Student: How does a binder grip a surface where a phenylalanine and isoleucines lie among lysines, threonines and an arginine? It has to cover greasy groups without leaving their polar neighbors short of partners.

Tutor: That is the problem posed by this site on an RNA-binding S4 domain-containing protein from Oscillospiraceae. All the structures and outcomes we discuss are computed predictions, and none is a measurement.

Student: The target sequence, possibly one domain of the protein, is: MERISVKITTEYIKLDSLLKFAGIAETGGHAKEIVQEGDCLVNGETCTQRGKKIRPGDEVTVGDYVLEVSHGH

The starting minibinder, of 94 residues, is: SEPEALALAAELRRDLAVLRVRSERAVREGASLAELERLEAQGLSILAAIDAHPGLDTEGVEEPSEAQRQANEITEGIFAVFKLLREAMRRLRQ

How do they meet?

Tutor: The binder's helix 2 lies along the target's Ile8, Thr9, Thr10, Tyr12, Ile13 and Lys14, while helix 3 covers target Ser17 and Lys20. Both helices touch target Phe21, and the loop between them adds polar contacts. Each candidate mutates the best binder so far, the parent, and is compared with it.

Student: Take D51E/T58D/T75A. Binder Asp51 rests against target Tyr12 and forms a salt bridge with Lys14. Binder Thr58 has no steady partner, and Thr75 grazes target Lys20.

Tutor: This is predicted to boost binding, and it becomes the parent. Glu51, one methylene longer, hydrogen bonds to the target's Ser17 and Lys14 backbone, though it nears the like-charged Asp16. In the binder's loop, Asp58 pairs with target Arg50, while Ala75 has no lasting contact. The new polar links probably help, but no single mutation can take the credit.

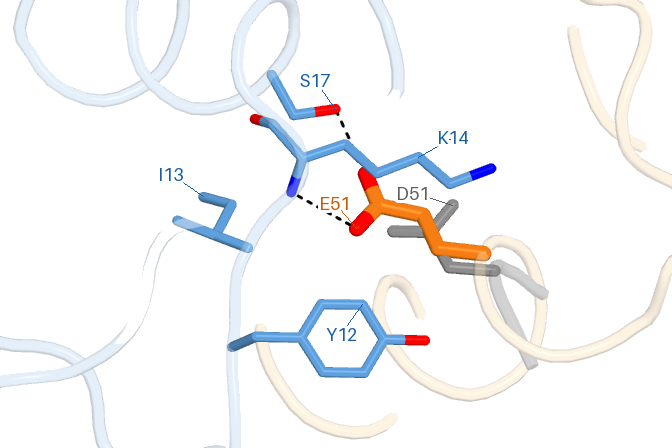
D51E beside target Tyr12, Ile13, Lys14 and Ser17, with the old side chain gray, the new one orange and target residues blue. Dashes in these pictures mark polar contacts in a single prediction; the text counts only contacts that most of the models share.

Student: What about F82Y? Phe82, on helix 3, leans on target Phe21.

Tutor: Predicted affinity falls sharply, and the binder has no reliable placement. Tyrosine adds only a hydroxyl, so I infer that this spot lacks either room or a partner for it.

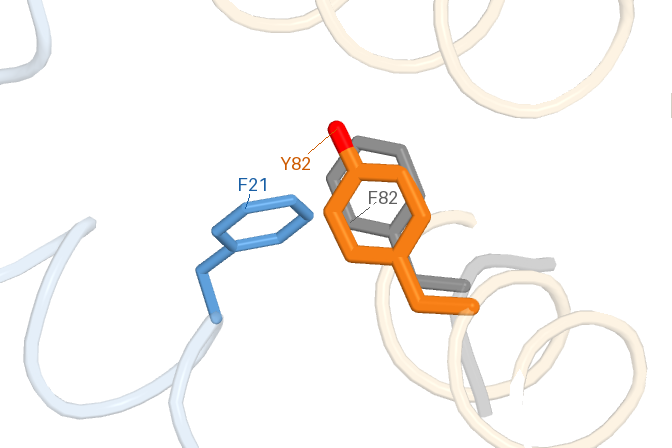
F82Y with target Phe21.

Student: And S45L/L47Y/E51S, along helix 2? Ser45 brushes target Thr10, Leu47 sits against target Ile13, and Glu51 bonds to target Lys14 and Ser17.

Tutor: It is strongly disfavored by the calculation, with no trustworthy complex to inspect. Serine may be too short to replace glutamate, and tyrosine may crowd target Ile13, but the effects can't be separated.

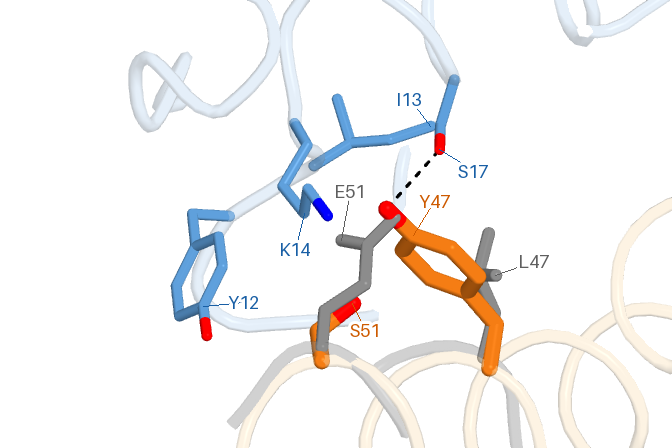
E51S and L47Y with target Tyr12, Ile13, Lys14 and Ser17.

Student: In A41V/S45T, the old Ala41 contacts target Thr9, and Ser45 just reaches target Thr10. What happens?

Tutor: The pair is predicted to diminish binding greatly. Both new residues keep those contacts, while binder Glu59 stops resting on target Arg50. The local contacts explain little. Valine and threonine branch at the beta carbon, which may suit this helix poorly.

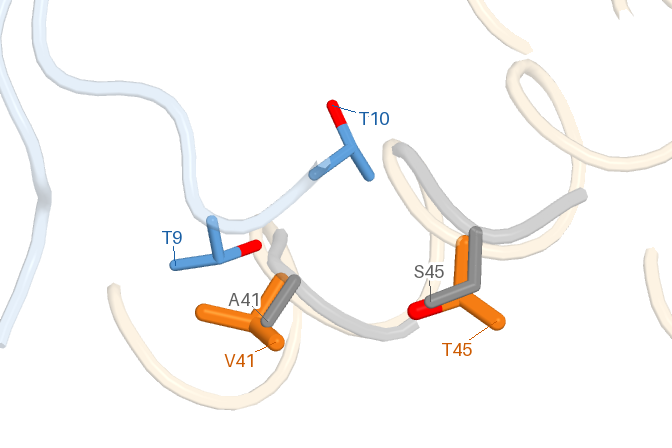
A41V and S45T with target Thr9 and Thr10.

Student: A41T/R86L also changes the alanine by target Thr9. Arg86, on helix 3, touches target Phe21 and hydrogen bonds to its backbone.

Tutor: Predicted affinity falls a long way. Thr41 only skims target Thr9, and Leu86 has no steady contact. Elsewhere, the binder loses packing at target Ile13 and Thr10 and a bond to the Arg50 backbone. Leucine's side chain cannot hydrogen bond, and threonine may disturb helix 2, so either could contribute.

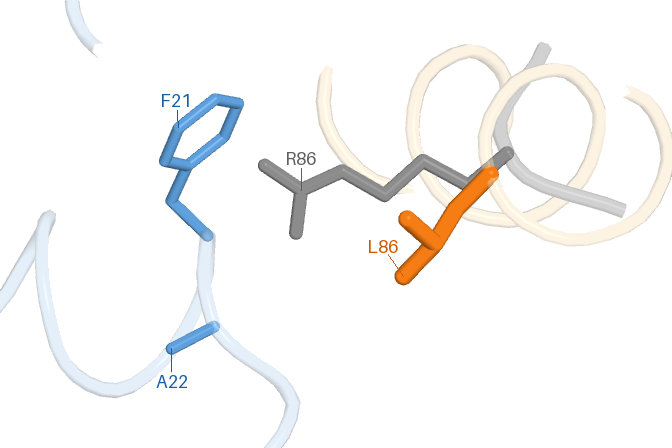
R86L with target Phe21 and Ala22.

Student: How does L44I/E51G/D57E fare? Leu44 spans target Ile8 and Phe21, Glu51 holds target Lys14 and Ser17, and Asp57 pairs with that same lysine.

Tutor: It is heavily disfavored by the calculation, and no dependable binding arrangement emerges. Glycine removes the glutamate side chain and tends to loosen helices, while isoleucine reshapes a hydrophobic contact. Both are plausible causes, though neither is isolated.

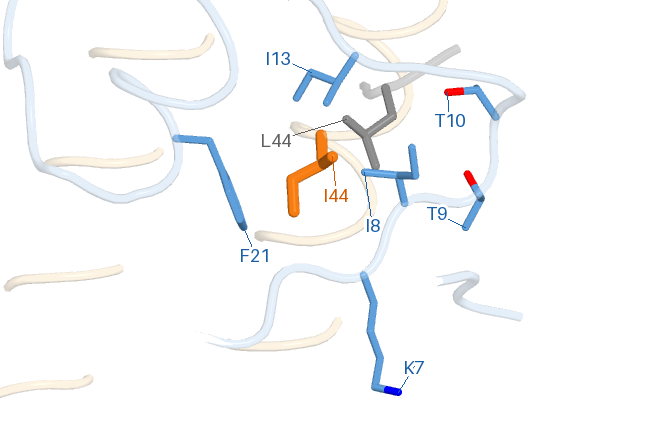
L44I with target Lys7, Ile8, Thr9, Thr10, Ile13 and Phe21.

Student: What does E40M do? Glu40, on helix 2, lies against target Phe21.

Tutor: It is predicted to diminish binding markedly. Met40 still touches that ring, and the binder gains a salt bridge from Glu59 to target Lys14 and a contact from Arg86 to target Ala22. But Leu47 and Ala48 let go of target Ile13 and Thr10, and Glu51 loses a backbone hydrogen bond to target Lys14. The greasier residue seems to shift how the whole helix sits.

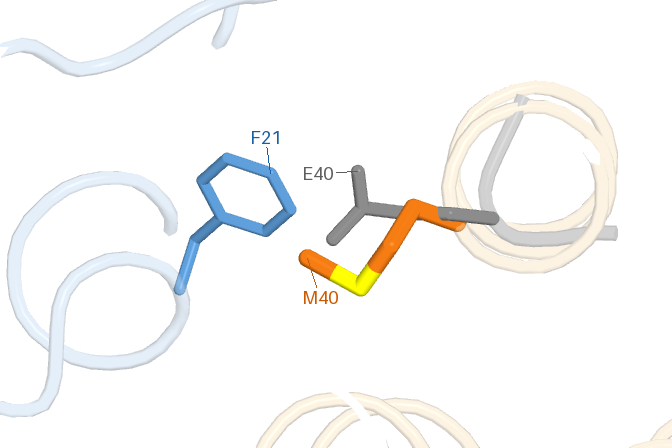
E40M with target Phe21.

Student: Consider E40F/S45Y, replacing that glutamate on target Phe21 and the serine that grazes target Thr10.

Tutor: Predicted affinity falls steeply, leaving no credible docked structure. An aromatic ring can complement a phenylalanine, but together these bulky side chains may keep helix 2 from settling against the target.

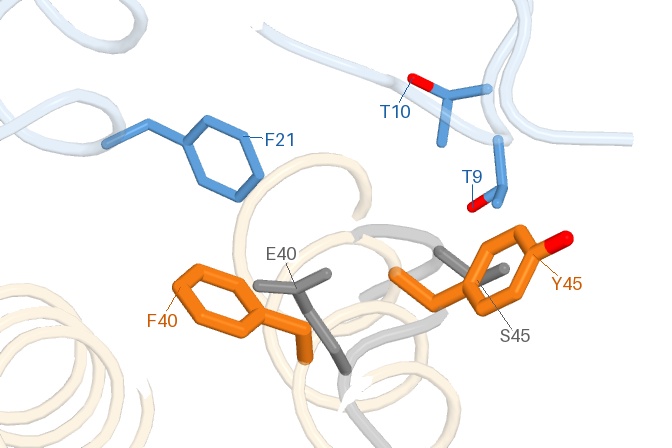
E40F and S45Y with target Thr9, Thr10 and Phe21.

Student: And A48V? The methyl of Ala48, on helix 2, meets target Thr10.

Tutor: It is strongly disfavored by the calculation. Val48 touches both Thr10 and Tyr12 of the target, yet Leu47 leaves target Ile13 and Glu59 loses its bond to the target's Arg50 backbone. The extra bulk probably acts as a wedge, gaining a local contact at the expense of others.

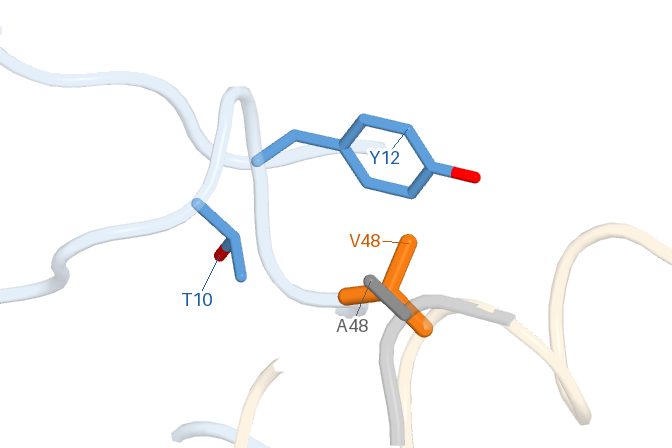
A48V with target Thr10 and Tyr12.

Student: R86Q replaces the arginine that lies on target Phe21 and bonds to its backbone. What follows?

Tutor: Predicted affinity rises, and R86Q joins the parent. Gln86 keeps the backbone hydrogen bond without the packing. A shorter, neutral donor may make that bond more cheaply near the target's lysines.

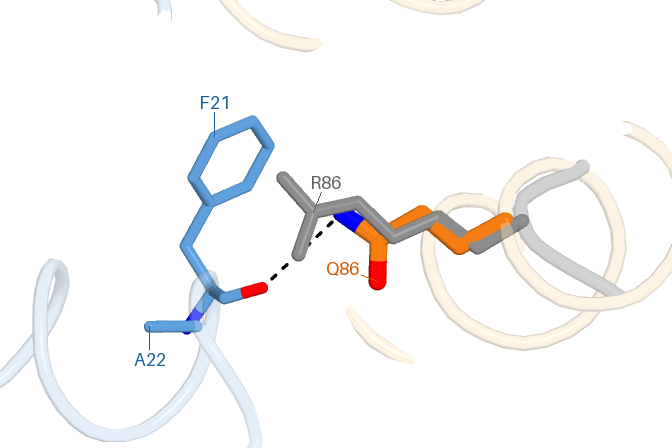
R86Q with target Phe21 and Ala22.

Student: What of L44I/E76D/F82Q? Leu44 touches target Ile8 and Phe21, Glu76 forms a salt bridge with target Lys20, and Phe82 also meets target Phe21.

Tutor: This candidate is predicted to diminish binding severely, and it docks differently. Ile44 merely brushes target Thr9 and Thr10, Asp76 keeps the salt bridge and bonds to target Ser17, and Gln82 bonds to target Thr9. New hydrogen bonds apparently fail to repay the lost hydrophobic cover on target Phe21.

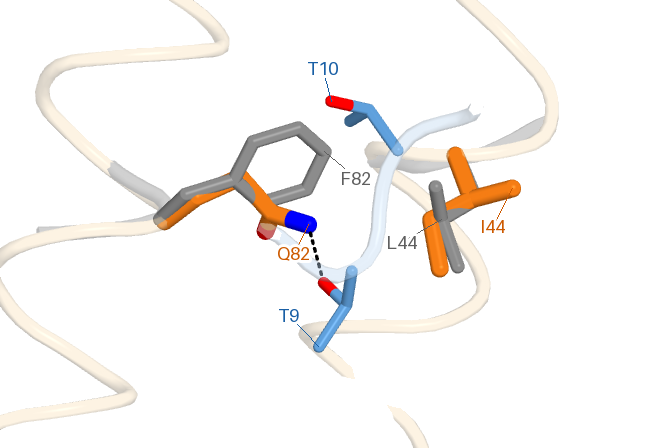
L44I and F82Q with target Thr9 and Thr10, the old binder laid onto the new pose.

Student: H53D changes a histidine in the binder's loop that has no steady target contact. Does it matter?

Tutor: Predicted affinity is about unchanged, so the parent stays. Asp53 finds no partner either. Binder Glu59 trades its bond to the target's Arg50 backbone for a salt bridge with Lys14, perhaps an even exchange.

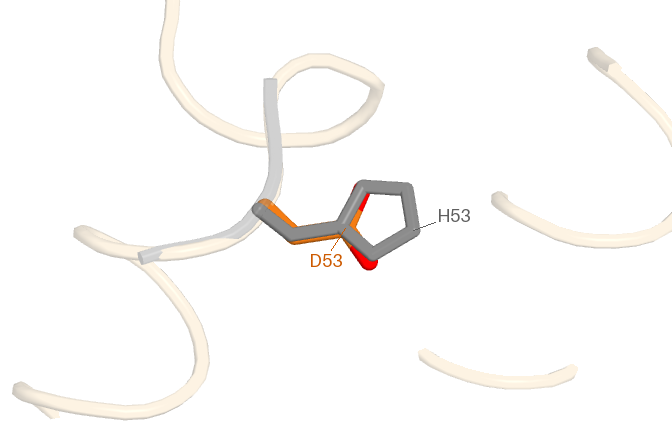
H53D, with no target residue close enough to draw.

Student: How about Q86I, where the glutamine hydrogen bonds to the backbone of target Phe21?

Tutor: It is heavily disfavored by the calculation. Ile86 rests on that residue without the hydrogen bond, and Glu59 loses its link to the target's Arg50 backbone. Together with the arginine, glutamine and leucine variants, this suggests that position 86 needs a donor.

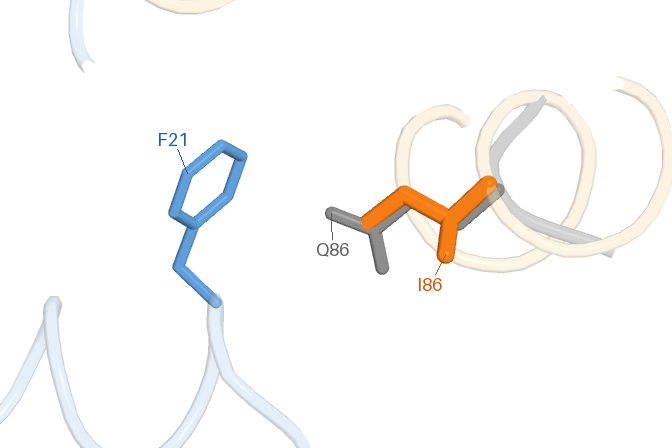
Q86I with target Phe21.

Student: And F79Y? Phe79, on helix 3, covers the target's Ser17, Lys20 and Phe21.

Tutor: Predicted affinity falls sharply. Tyr79 touches and hydrogen bonds to target Ser17 and Lys20 but leaves Phe21, and binder Lys83 loses a salt bridge with target Glu26. Satisfying the hydroxyl may pull the ring from its hydrophobic partner.

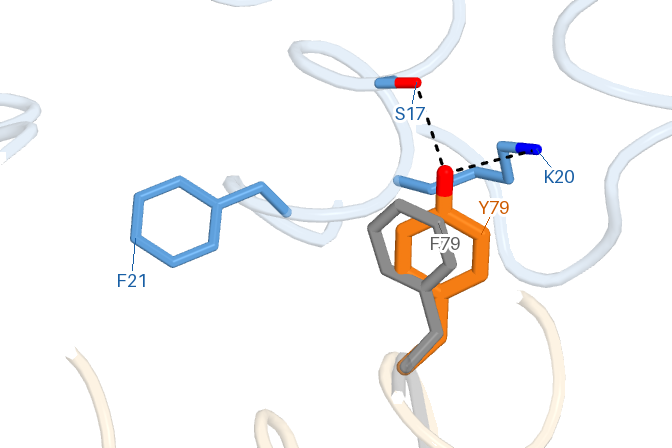
F79Y with target Ser17, Lys20 and Phe21.

Student: In L56F/Q68I, neither Leu56 in the loop nor Gln68 on helix 3 steadily touches the target. What is the result?

Tutor: The pair is favored by the calculation and is carried forward. Neither new residue contacts the target steadily, but Glu59 now rests against target Gln49, and Asp57 loses its salt bridge with target Lys14. These contacts don't clearly explain the gain. Perhaps the mutations steady the binder's own loop.

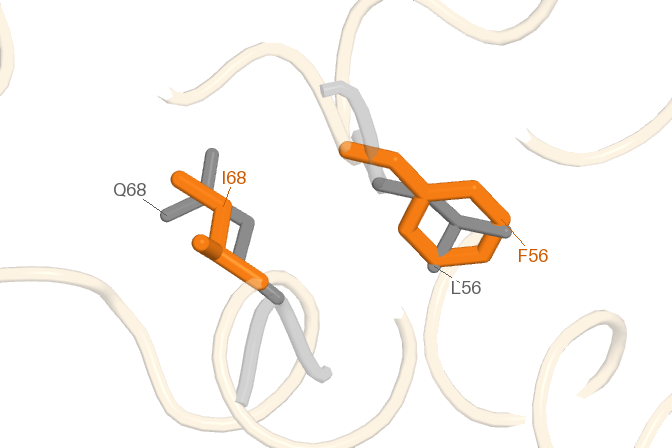
L56F and Q68I, with no target residue close enough to draw.

Student: Take A48G/E51D. Ala48 meets target Thr10, and Glu51 bonds to the target's Ser17 and Lys14 backbone.

Tutor: It is predicted to diminish binding. Gly48 loses its contact, Asp51 touches target Lys14 without either hydrogen bond, and Leu47 slips off target Ile13. Both replacements may simply be too short, though their shares are unknown.

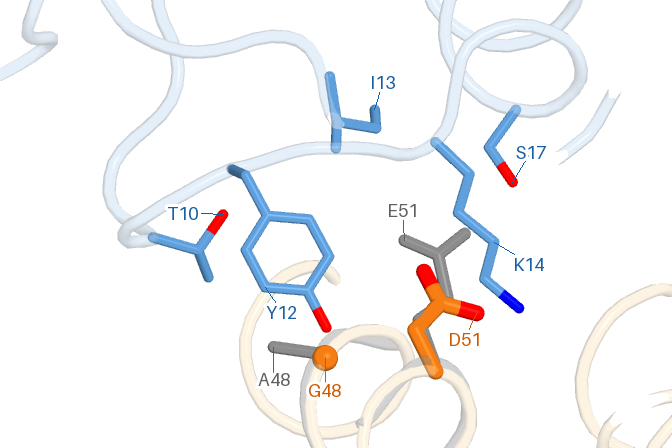
E51D and A48G with target Thr10, Tyr12, Ile13, Lys14 and Ser17.

Student: What about E40D/E51I/K83R? Glu40 lies on target Phe21, Glu51 holds target Lys14 and Ser17, and Lys83 bonds to the backbone of target Glu26.

Tutor: Predicted affinity falls greatly, with no convincing placement of the binder. Isoleucine cannot supply glutamate's charge or side-chain hydrogen bonds, which is a likely cost, but the other mutations may matter too.

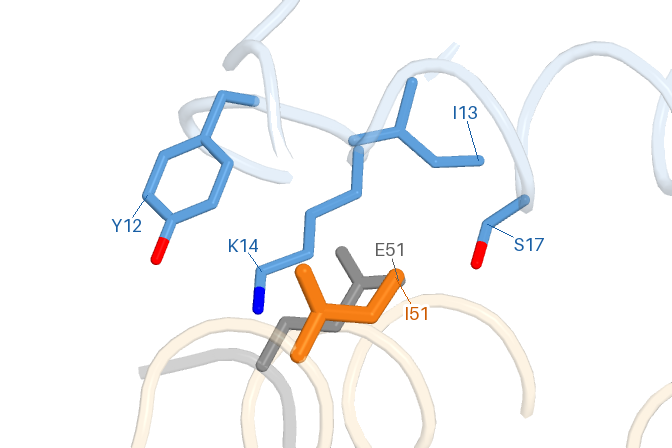
E51I with target Tyr12, Ile13, Lys14 and Ser17, the variant laid onto the earlier design's pose.

Student: And E51K alone? Besides bonding to target Lys14 and Ser17, Glu51 sits near the target's negative Asp16.

Tutor: It is strongly disfavored by the calculation, and the bound arrangement becomes uncertain. I infer that losing glutamate's bonds and placing a positive charge by target Lys14 outweigh any attraction to Asp16.

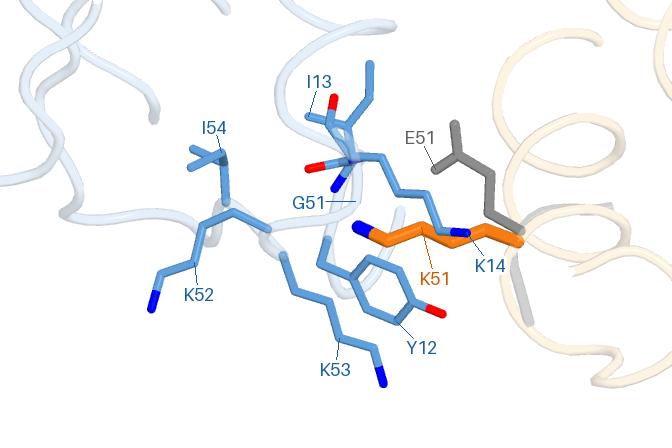
E51K with target Tyr12, Ile13, Lys14, Gly51, Lys52, Lys53 and Ile54, the variant laid onto the earlier design's pose.

Student: Which design comes out best overall?

Tutor: The one carrying D51E/L56F/T58D/Q68I/T75A/R86Q. Its predicted binding is far better than that of the starting design, and its interface is modelled with confidence.

Its sequence is: SEPEALALAAELRRDLAVLRVRSERAVREGASLAELERLEAQGLSILAAIEAHPGFDDEGVEEPSEAIRQANEIAEGIFAVFKLLQEAMRRLRQ

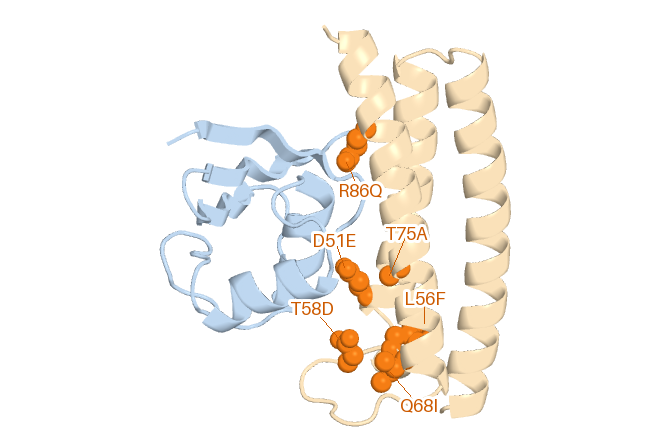
The whole final complex, with the target pale blue, the binder pale orange and side chains that differ from the start as orange spheres.

Student: So what does this target want from a binder?

Tutor: The predictions favor hydrophobic cover on target Phe21 from binder Leu44, Phe79 and Phe82, with Glu40 alongside. Along helix 2, they favor small alanines at 41 and 48 against target Thr9 and Thr10, and Leu47 on target Ile13.

Around that core, they favor polar groups with suitable reach: glutamate at 51 for target Lys14 and Ser17, and a neutral donor, glutamine, at 86 for the target's Phe21 backbone. The favored design also sets acidic Asp58 and Glu59 by target Arg50, and Lys83 by target Glu26.

They argue against hydroxyls on binder rings 79 and 82, methionine at 40, valine at 48, a positive charge at 51 and a purely hydrophobic side chain at 86. Beta branching at 41 or 44 also looks unfavorable, though it appears only alongside other mutations. Above all, the predictions favor keeping both helices seated over adding a contact that displaces its neighbors.